Engineer: The surface this nanobody covers is a patch of strands and loops, rich in tyrosine and aliphatic side chains, on a Bacteroidota protein, the pesticidal crystal protein Cry22Aa Ig-like domain-containing protein.

The target sequence is: MKNVKYLLLTLMAVTLLISACKKDDNADKAKPFIEVLGYDPVYTALGLPYIDAGALAWDITATGDTVDITSRLVTQNNVDTQVAGTYEVTYNVTDEAGNAADERKRQVKVVIGK

The starting nanobody, numbered sequentially along its chain, is: EVQLVESGGGLVQPGGSLRLSCAASGFIFRSYVMSWVRQAPGKGLEWVATINPNGNEKYYVDSVKGRFTISRDNAKKSLYLQMNSLRAEDTAVYYCAGPGNWYGGVTIDLYFDHRGQGTLVTVSS

Folding the sequences together gives this model.
């Protein structure tokens, strides 16, 4: 292989990688997304149960249609209503193809009520 | 503007049943946790039951567990409370509550911004 032509091919390969990255922006549009339901922040009283409003999860098809994938949603809810403070509920989803949505969160405030 | 209209209350004997309904409008009903609360004569508001948006999680105050069932129909924007095996202690004005950023708590009167006019349930022999 010729060293000078390797340098020129390397510069062209970098250009192609930049173009491929721009075309791969459509893969980011295929990422699922999460719609958090209800309020954020949400308040609950010390000593009473906390019921989370939840979230919906949506995938985007190649034709731009949305598909409900909420059955795949993973919720982490470690709210302890026996301890006053601020908690987070987190929502994650991965579609069947392995694309992960950006994590969404809800702030839950357990307060000492009247 | 949020509107909630309760119905289905009445006079019933102990051991009887009633079904309460709440017609909701002015908000995206399917997106919110909804609750029933009640106020007995001379007392403050008491939380009774709460249901999450898709209806698969339901919670009750201990005094009504096994007797009351909360449900919702998101297509009809309606919330329900089936009350069975009614007791004198269930006598109260019942309110459909939500949407609000507070639920399931003893401080309902601070944070439930929206409730209906109420429907009276009287359990008496």
């Amino acid at each position: 292989m010729k060293n000078v032509k390797y340098l020129l091919l390397t510069l062209m390969a970098v250009t192609l990688l930049i173009s491929a990255c721009k075309k791969d922006d459509n893969a980011d549009k295929a990422k699922p997304f999460i719609e958090v339901l209800g309020y954020d922040p949400v308040y609950t009283a010390l000593g009473l149960p906390y019921i989370d409003a939840g979230a919906l999860a949506w995938d985007i098809t190649a034709t731009g249609d949305t598909v409900d994938i909420t059955s795949r949603l993973v919720t982490q809810n470690n709210v302890d209503t026996q301890v006053a403070g601020t908690y987070e509920v987190t929502y994650n989803v991965t579609d069947e193809a392995g694309n992960a949505a950006d994590e969404r969160k809800r702030q839950v405030k357990v307060v000492i009520g009247k | 503007e949020v509107q909630l209209v309760e119905s289905g209350g009445g006079l019933v004997q102990p051991g009887g049943s009633l079904r309460l309904s709440c017609a909701a409008s002015g908000f995206i009903f399917r997106s919110y946790v909804m609750s029933w609360v009640r106020q007995a004569p001379g007392k403050g508001l008491e939380w009774v039951a709460t249901i999450n948006p898709n209806g698969n999680e339901k919670y009750y105050v201990d005094s009504v567990k096994g007797r009351f069932t909360i449900s919702r129909d998101n297509a009809k924007k309606s919330l329900y409370l089936q009350m069975n095996s009614l007791r004198a202690e269930d006598t109260a004005v019942y309110y459909c509550a939500g949407p609000g950023n507070w639920y399931g708590g003893v401080t309902i009167d601070l944070y439930f911004d929206h409730r209906g006019q109420g429907t009276l349930v009287t359990v008496s022999s």

How do they meet?

Analyst: The binder's CDR1 loop lies against target Gly38, Tyr39 and Ala53, and CDR2 covers Leu37, Ile51 and Ala53. CDR3 follows the target strand from Val42 to Ala45, making backbone hydrogen bonds. All structures and outcomes here come from computation, not experiment.

Engineer: True or false: the CDR3 mutant Asn101Tyr and the starting design bind about equally?

Analyst: True, as predicted. Asn101 rests against target Tyr39 and Tyr43, with a backbone hydrogen bond to the latter. The tyrosine finds no stable partner, and the pose moves. Binder Trp102 loses target Tyr43 while binder Pro99 gains Tyr39, perhaps compensating. The starting design remains the incumbent.

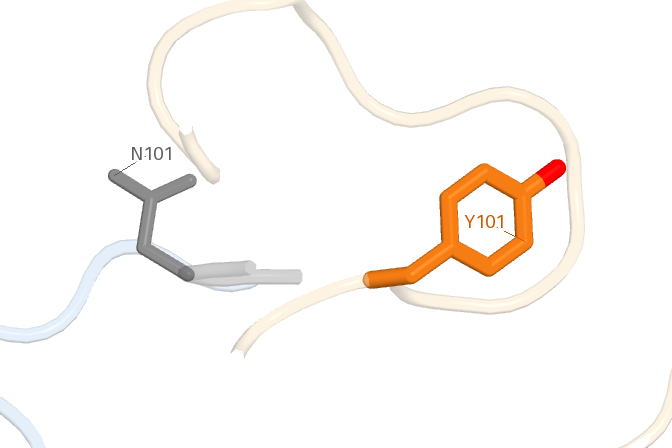
Asn101Tyr, with the old binder overlaid on the new pose, has the old side chain gray and the new orange, while target residues, otherwise blue, are too distant to draw. In every panel, a dashed line is a polar contact in that particular model; the text follows the consensus of the predictions, so the two can differ.

Engineer: How would binding shift with Gly105Gln in CDR3?

Analyst: It would probably not shift. Glycine has no lasting contact, and glutamine hydrogen-bonds to the backbone of target Lys114. That bond may only replace one with water.

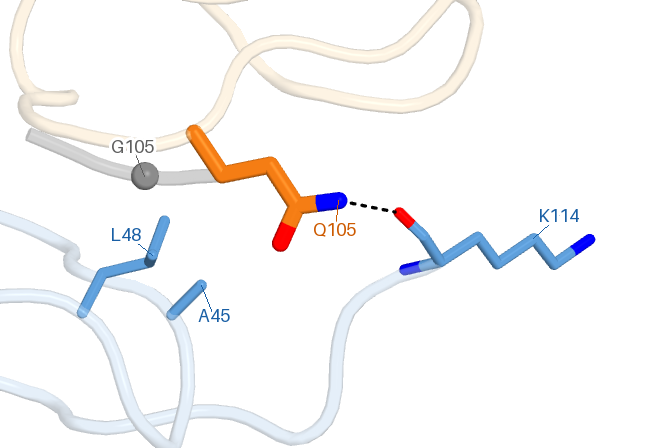
Gly105Gln with target Ala45, Leu48 and Lys114.

Engineer: Predict the effect of Arg30Lys, in CDR1, on complex formation.

Analyst: It is predicted to be unaffected. Arginine only grazes target Glu35 and Leu56, and lysine keeps the charge without a settled contact. The binder repositions and its Trp102 leaves target Tyr43 and Thr44, at no apparent cost.

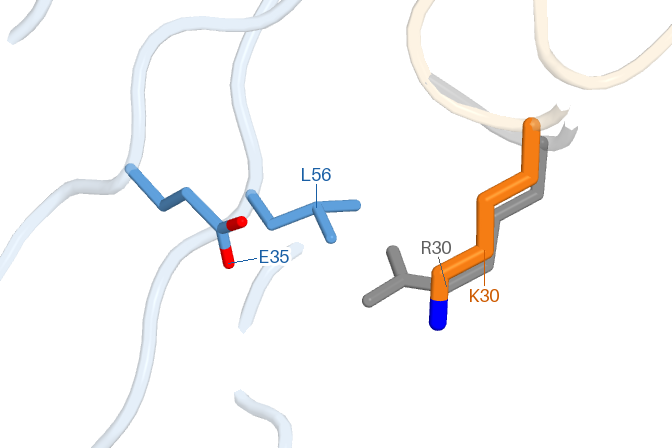
Arg30Lys with target Glu35 and Leu56.

Engineer: Does Thr107Gln in CDR3 weaken or strengthen binding?

Analyst: Neither, in the model. Threonine brushes the target's terminal Gly113 and Lys114, whereas glutamine holds on to nothing, suggesting a peripheral position. Binder Pro99 picks up target Tyr39 without evident benefit.

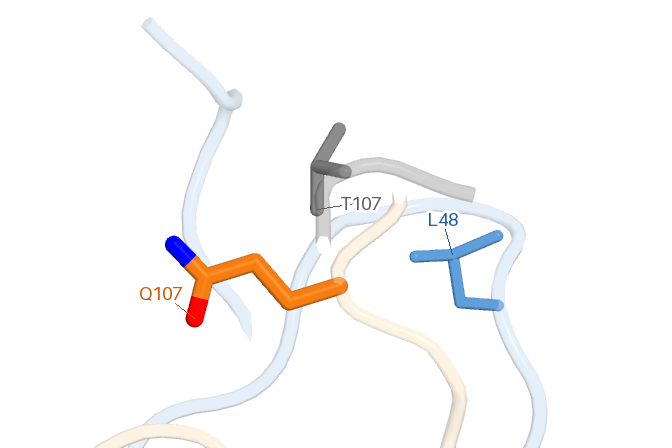
Thr107Gln with target Leu48, the old binder overlaid on the new pose.

Engineer: True or false: the CDR2 mutant Pro53Ile binds about as well as the incumbent?

Analyst: False; it is predicted to bind far worse. Proline nestles against target Leu37 and Ala53, and with isoleucine the binder cannot be placed reliably. Both are hydrophobic, so proline's compact ring or its restraint on the backbone may be what matters.

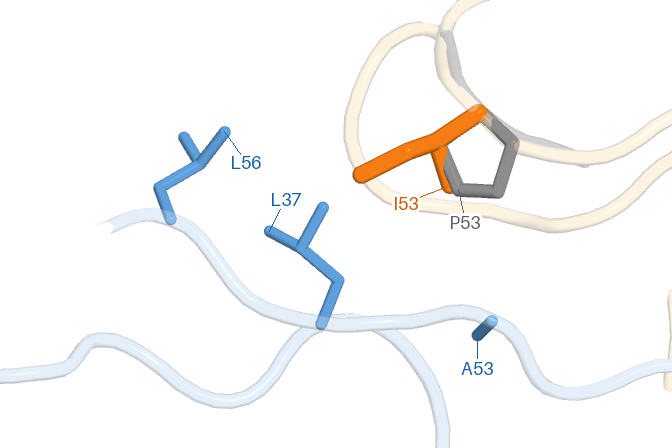
Pro53Ile, overlaid on the earlier pose, with target Leu37, Ala53 and Leu56.

Engineer: How would binding respond to Gly105Val?

Analyst: It would probably stay level. Neither residue engages the target steadily, so the added hydrophobic surface in CDR3 seems to go unused.

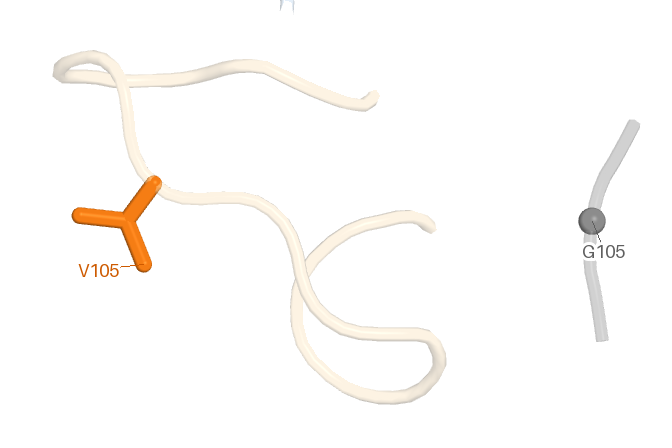
Gly105Val, the old binder overlaid on the new pose, with no target residue near enough to draw.

Engineer: What do you predict for complex formation with Trp102His in CDR3?

Analyst: No appreciable change is predicted. Tryptophan lies across target Tyr43, Thr44 and Ala45, while the smaller histidine just skims Tyr43 in an altered pose. The contacts don't explain why that loss is tolerated.

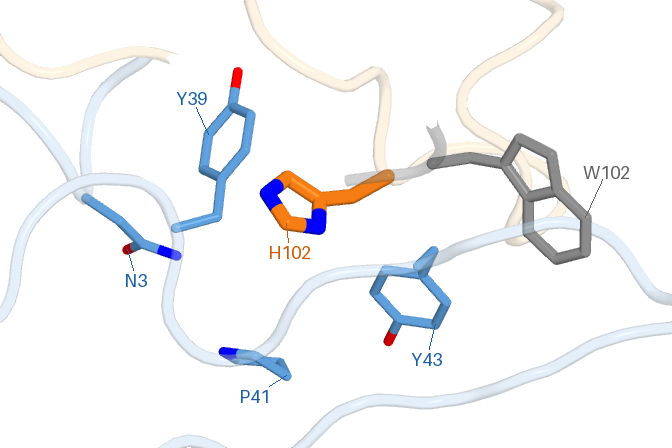
Trp102His with target Tyr39, Pro41 and Tyr43, the old binder overlaid on the new pose.

Engineer: Does Gly100Asp in CDR3 weaken or strengthen binding?

Analyst: It strengthens predicted binding, and this mutant becomes the incumbent. Both residues make only glancing contact with target Tyr39, so the contacts offer no explanation. Replacing a flexible glycine might steady the loop.

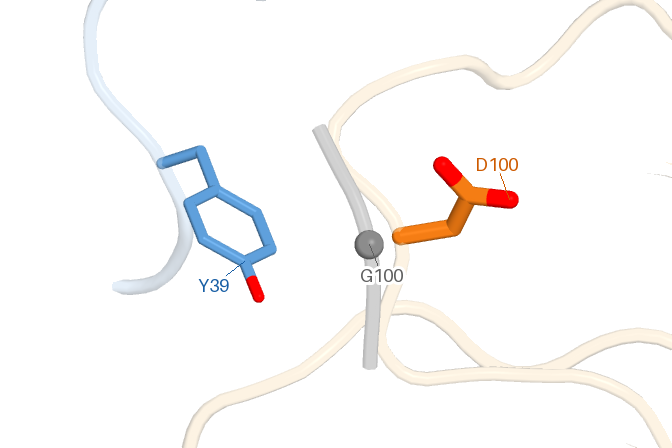
Gly100Asp with target Tyr39.

Engineer: True or false: adding Asn54Gln in CDR2 leaves binding about equal?

Analyst: False; modelled binding improves, and the mutation is carried forward. Asparagine has no stable partner, but glutamine, one methylene longer, reaches target Leu56. Binder Arg30 also forms a salt bridge with target Glu35, and either contact could contribute.

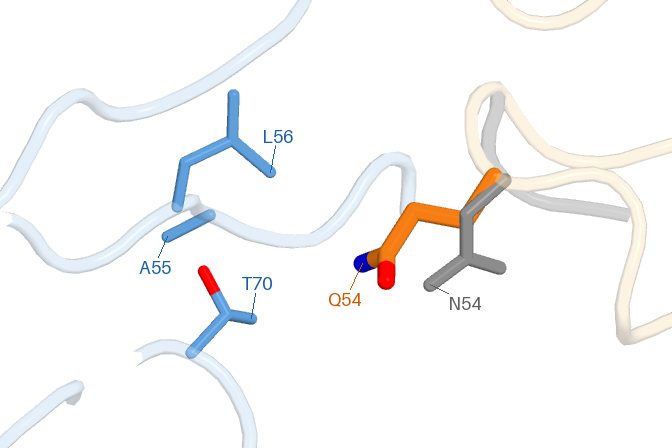
Asn54Gln with target Ala55, Leu56 and Thr70.

Engineer: How would binding shift if the incumbent took on Pro53Tyr?

Analyst: It is expected to weaken sharply. Proline's fit against target Leu37 and Ala53 gives way to a complex with no dependable arrangement. An aromatic ring may be too bulky here, or CDR2 may lose its shape.

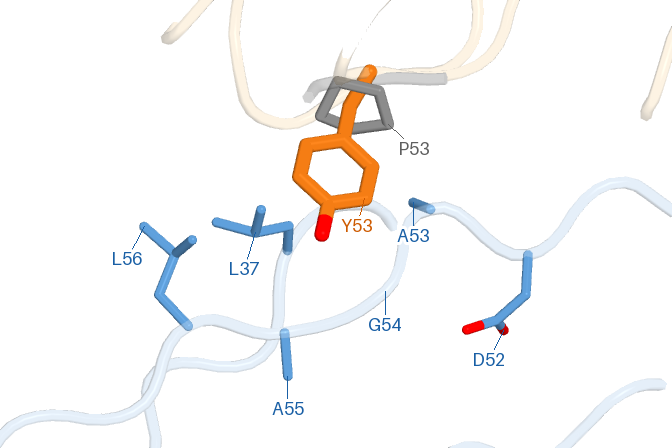
Pro53Tyr with target residues including Leu37, Ala53 and Leu56.

Engineer: Predict how Tyr103Met in CDR3 affects complex formation.

Analyst: It is predicted to make little difference. Like tyrosine, methionine sits against target Val42 and Tyr50 and keeps the backbone hydrogen bond to Tyr43. A flexible hydrophobic chain apparently serves as well as the ring.

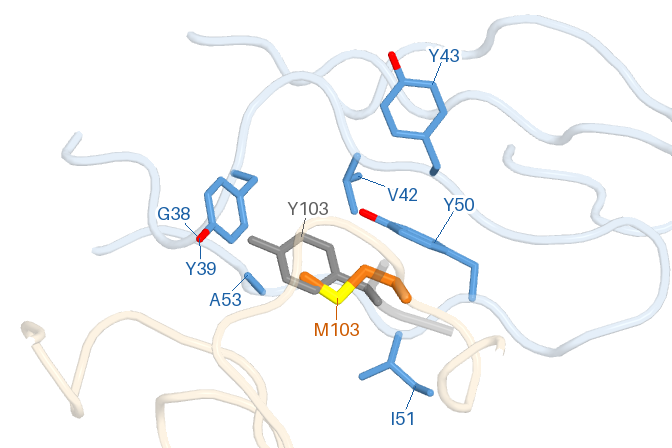
Tyr103Met with target residues including Val42, Tyr43 and Tyr50.

Engineer: Does Arg30Asn weaken or strengthen binding?

Analyst: It weakens computed binding, so arginine stays in CDR1. The shorter, neutral asparagine gives up the salt bridge to target Glu35 and merely brushes Leu37, which suggests the charge pair is useful in this incumbent. The earlier lysine mutant comes from a design without that bridge.

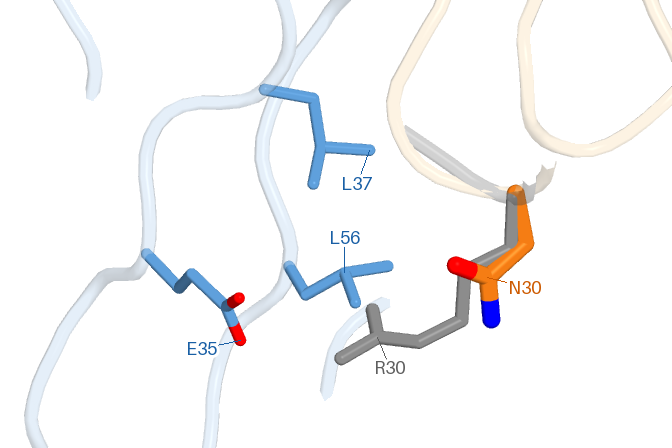
Arg30Asn with target Glu35, Leu37 and Leu56.

Engineer: True or false: the Trp102Phe mutant and the incumbent bind about equally?

Analyst: True, by prediction. Tryptophan now covers target Tyr43, Thr44 and Val111, and phenylalanine keeps these and adds Ala45. Together with the histidine result, this suggests CDR3 can do without the large indole ring.

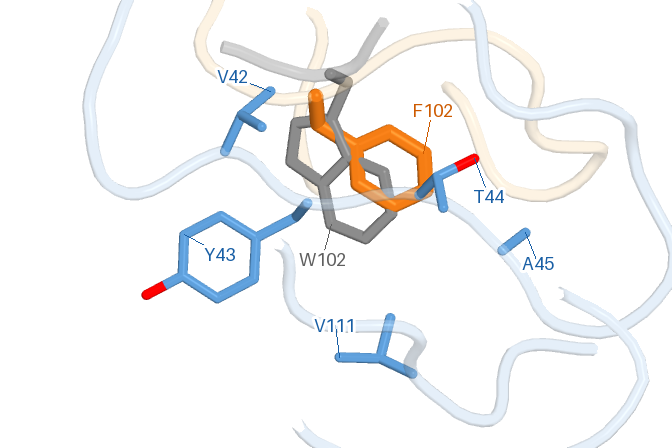
Trp102Phe with target Tyr43, Thr44, Ala45 and Val111.

Engineer: How would binding change with Lys58Ile in CDR2?

Analyst: It is expected to strengthen, and the mutation joins the incumbent. Lysine has no persistent contact. Isoleucine only grazes target Ile51, but neighbouring binder Tyr59 gains target Pro49. The beta-branched residue may help by positioning that tyrosine.

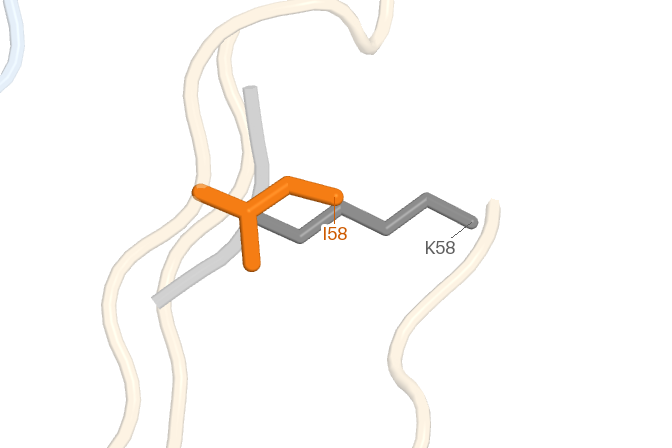
Lys58Ile, with no target residue near enough to draw.

Engineer: Predict the effect of Thr50Leu, also in CDR2, on complex formation.

Analyst: It is predicted to be unchanged. Threonine leans on target Ile51 and leucine loses that contact, while binder Asn52 gains a hydrogen bond to the backbone of target Asp52. The changes may cancel.

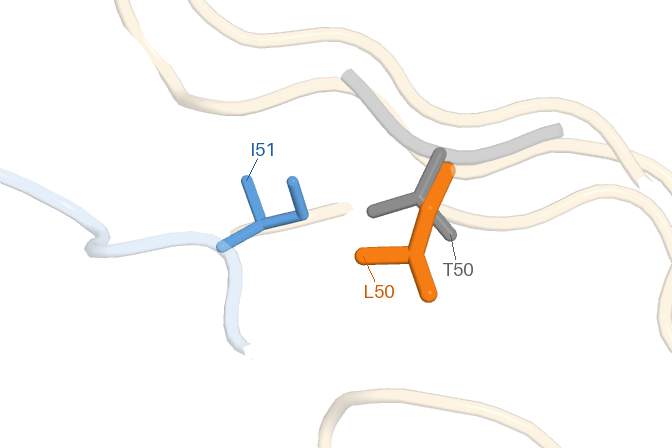
Thr50Leu with target Ile51.

Engineer: Does Pro53Leu weaken or strengthen binding?

Analyst: It greatly weakens predicted binding. Where proline meets target Leu37 and Ala53, leucine leaves the binder's placement uncertain. With isoleucine and tyrosine faring alike, the likely problem is added bulk or loss of proline's backbone constraint.

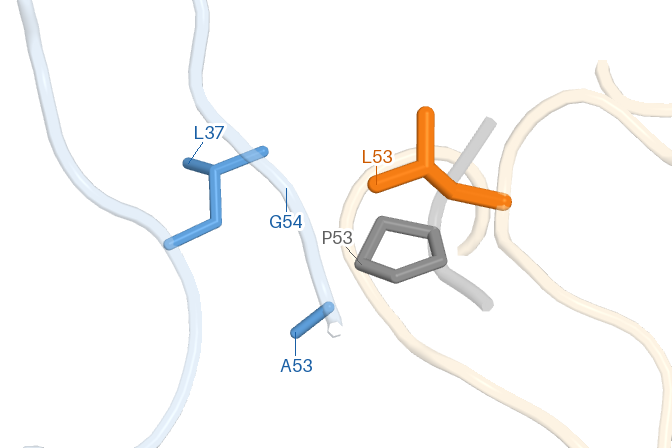
Pro53Leu with target Leu37, Ala53 and Gly54.

Engineer: True or false: the Gly105Arg mutant binds about as well as the incumbent?

Analyst: True, in the model. Glycine now lightly touches target Ala45 and Leu48. Arginine lies against Leu48 but brings its positive charge near target Lys114. Elsewhere in CDR3, Trp102 gains target Lys114 and Asn101 loses its packing against target Tyr43, so gains and losses plausibly balance.

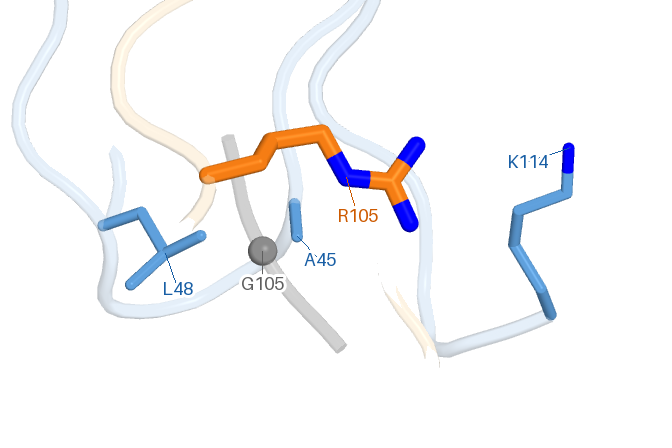
Gly105Arg with target Ala45, Leu48 and Lys114.

Engineer: Which design comes out best overall?

Analyst: Gly100Asp+Asn54Gln+Lys58Ile, which is predicted to bind far better than the start, with moderate confidence in its interface.

Its sequence is: EVQLVESGGGLVQPGGSLRLSCAASGFIFRSYVMSWVRQAPGKGLEWVATINPQGNEIYYVDSVKGRFTISRDNAKKSLYLQMNSLRAEDTAVYYCAGPDNWYGGVTIDLYFDHRGQGTLVTVSS

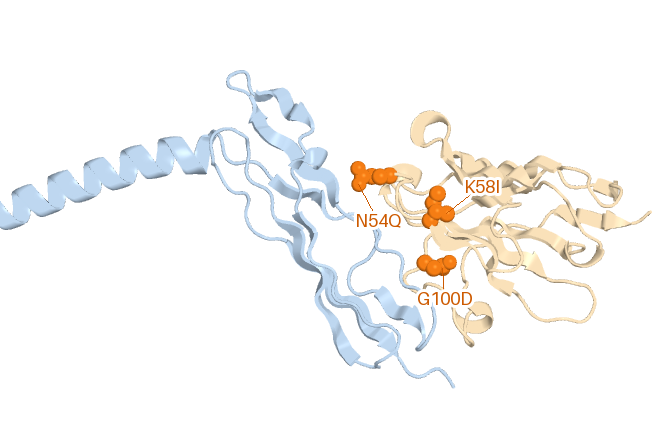
The final complex, with the target pale blue, the binder pale orange and the Gly100Asp+Asn54Gln+Lys58Ile side chains as orange spheres.

Engineer: What does this target want from a binder?

Analyst: The predictions favor hydrophobic packing supported by backbone hydrogen bonds. In CDR1, Ser31 bonds to target Gly38, Tyr32 covers Gly38 and Tyr39, and Val33 meets Ala53. In CDR3, Asn101 and Tyr103 bond to the backbone of target Tyr43. Smaller rings suffice at binder position 102, and either tyrosine or methionine at 103 covers target Val42 and Tyr50.

In CDR2, they favor proline at 53 against target Leu37 and Ala53, glutamine at 54 reaching Leu56, and isoleucine at 58 beside Tyr59, which covers target Pro49 and Ile51. They also prefer aspartate to glycine at binder position 100, and arginine to asparagine at 30, although the bridge to target Glu35 is not among the final design's steady contacts.

Above all, avoid bulky replacements for binder Pro53. Extra contacts from position 105 bring no predicted gain.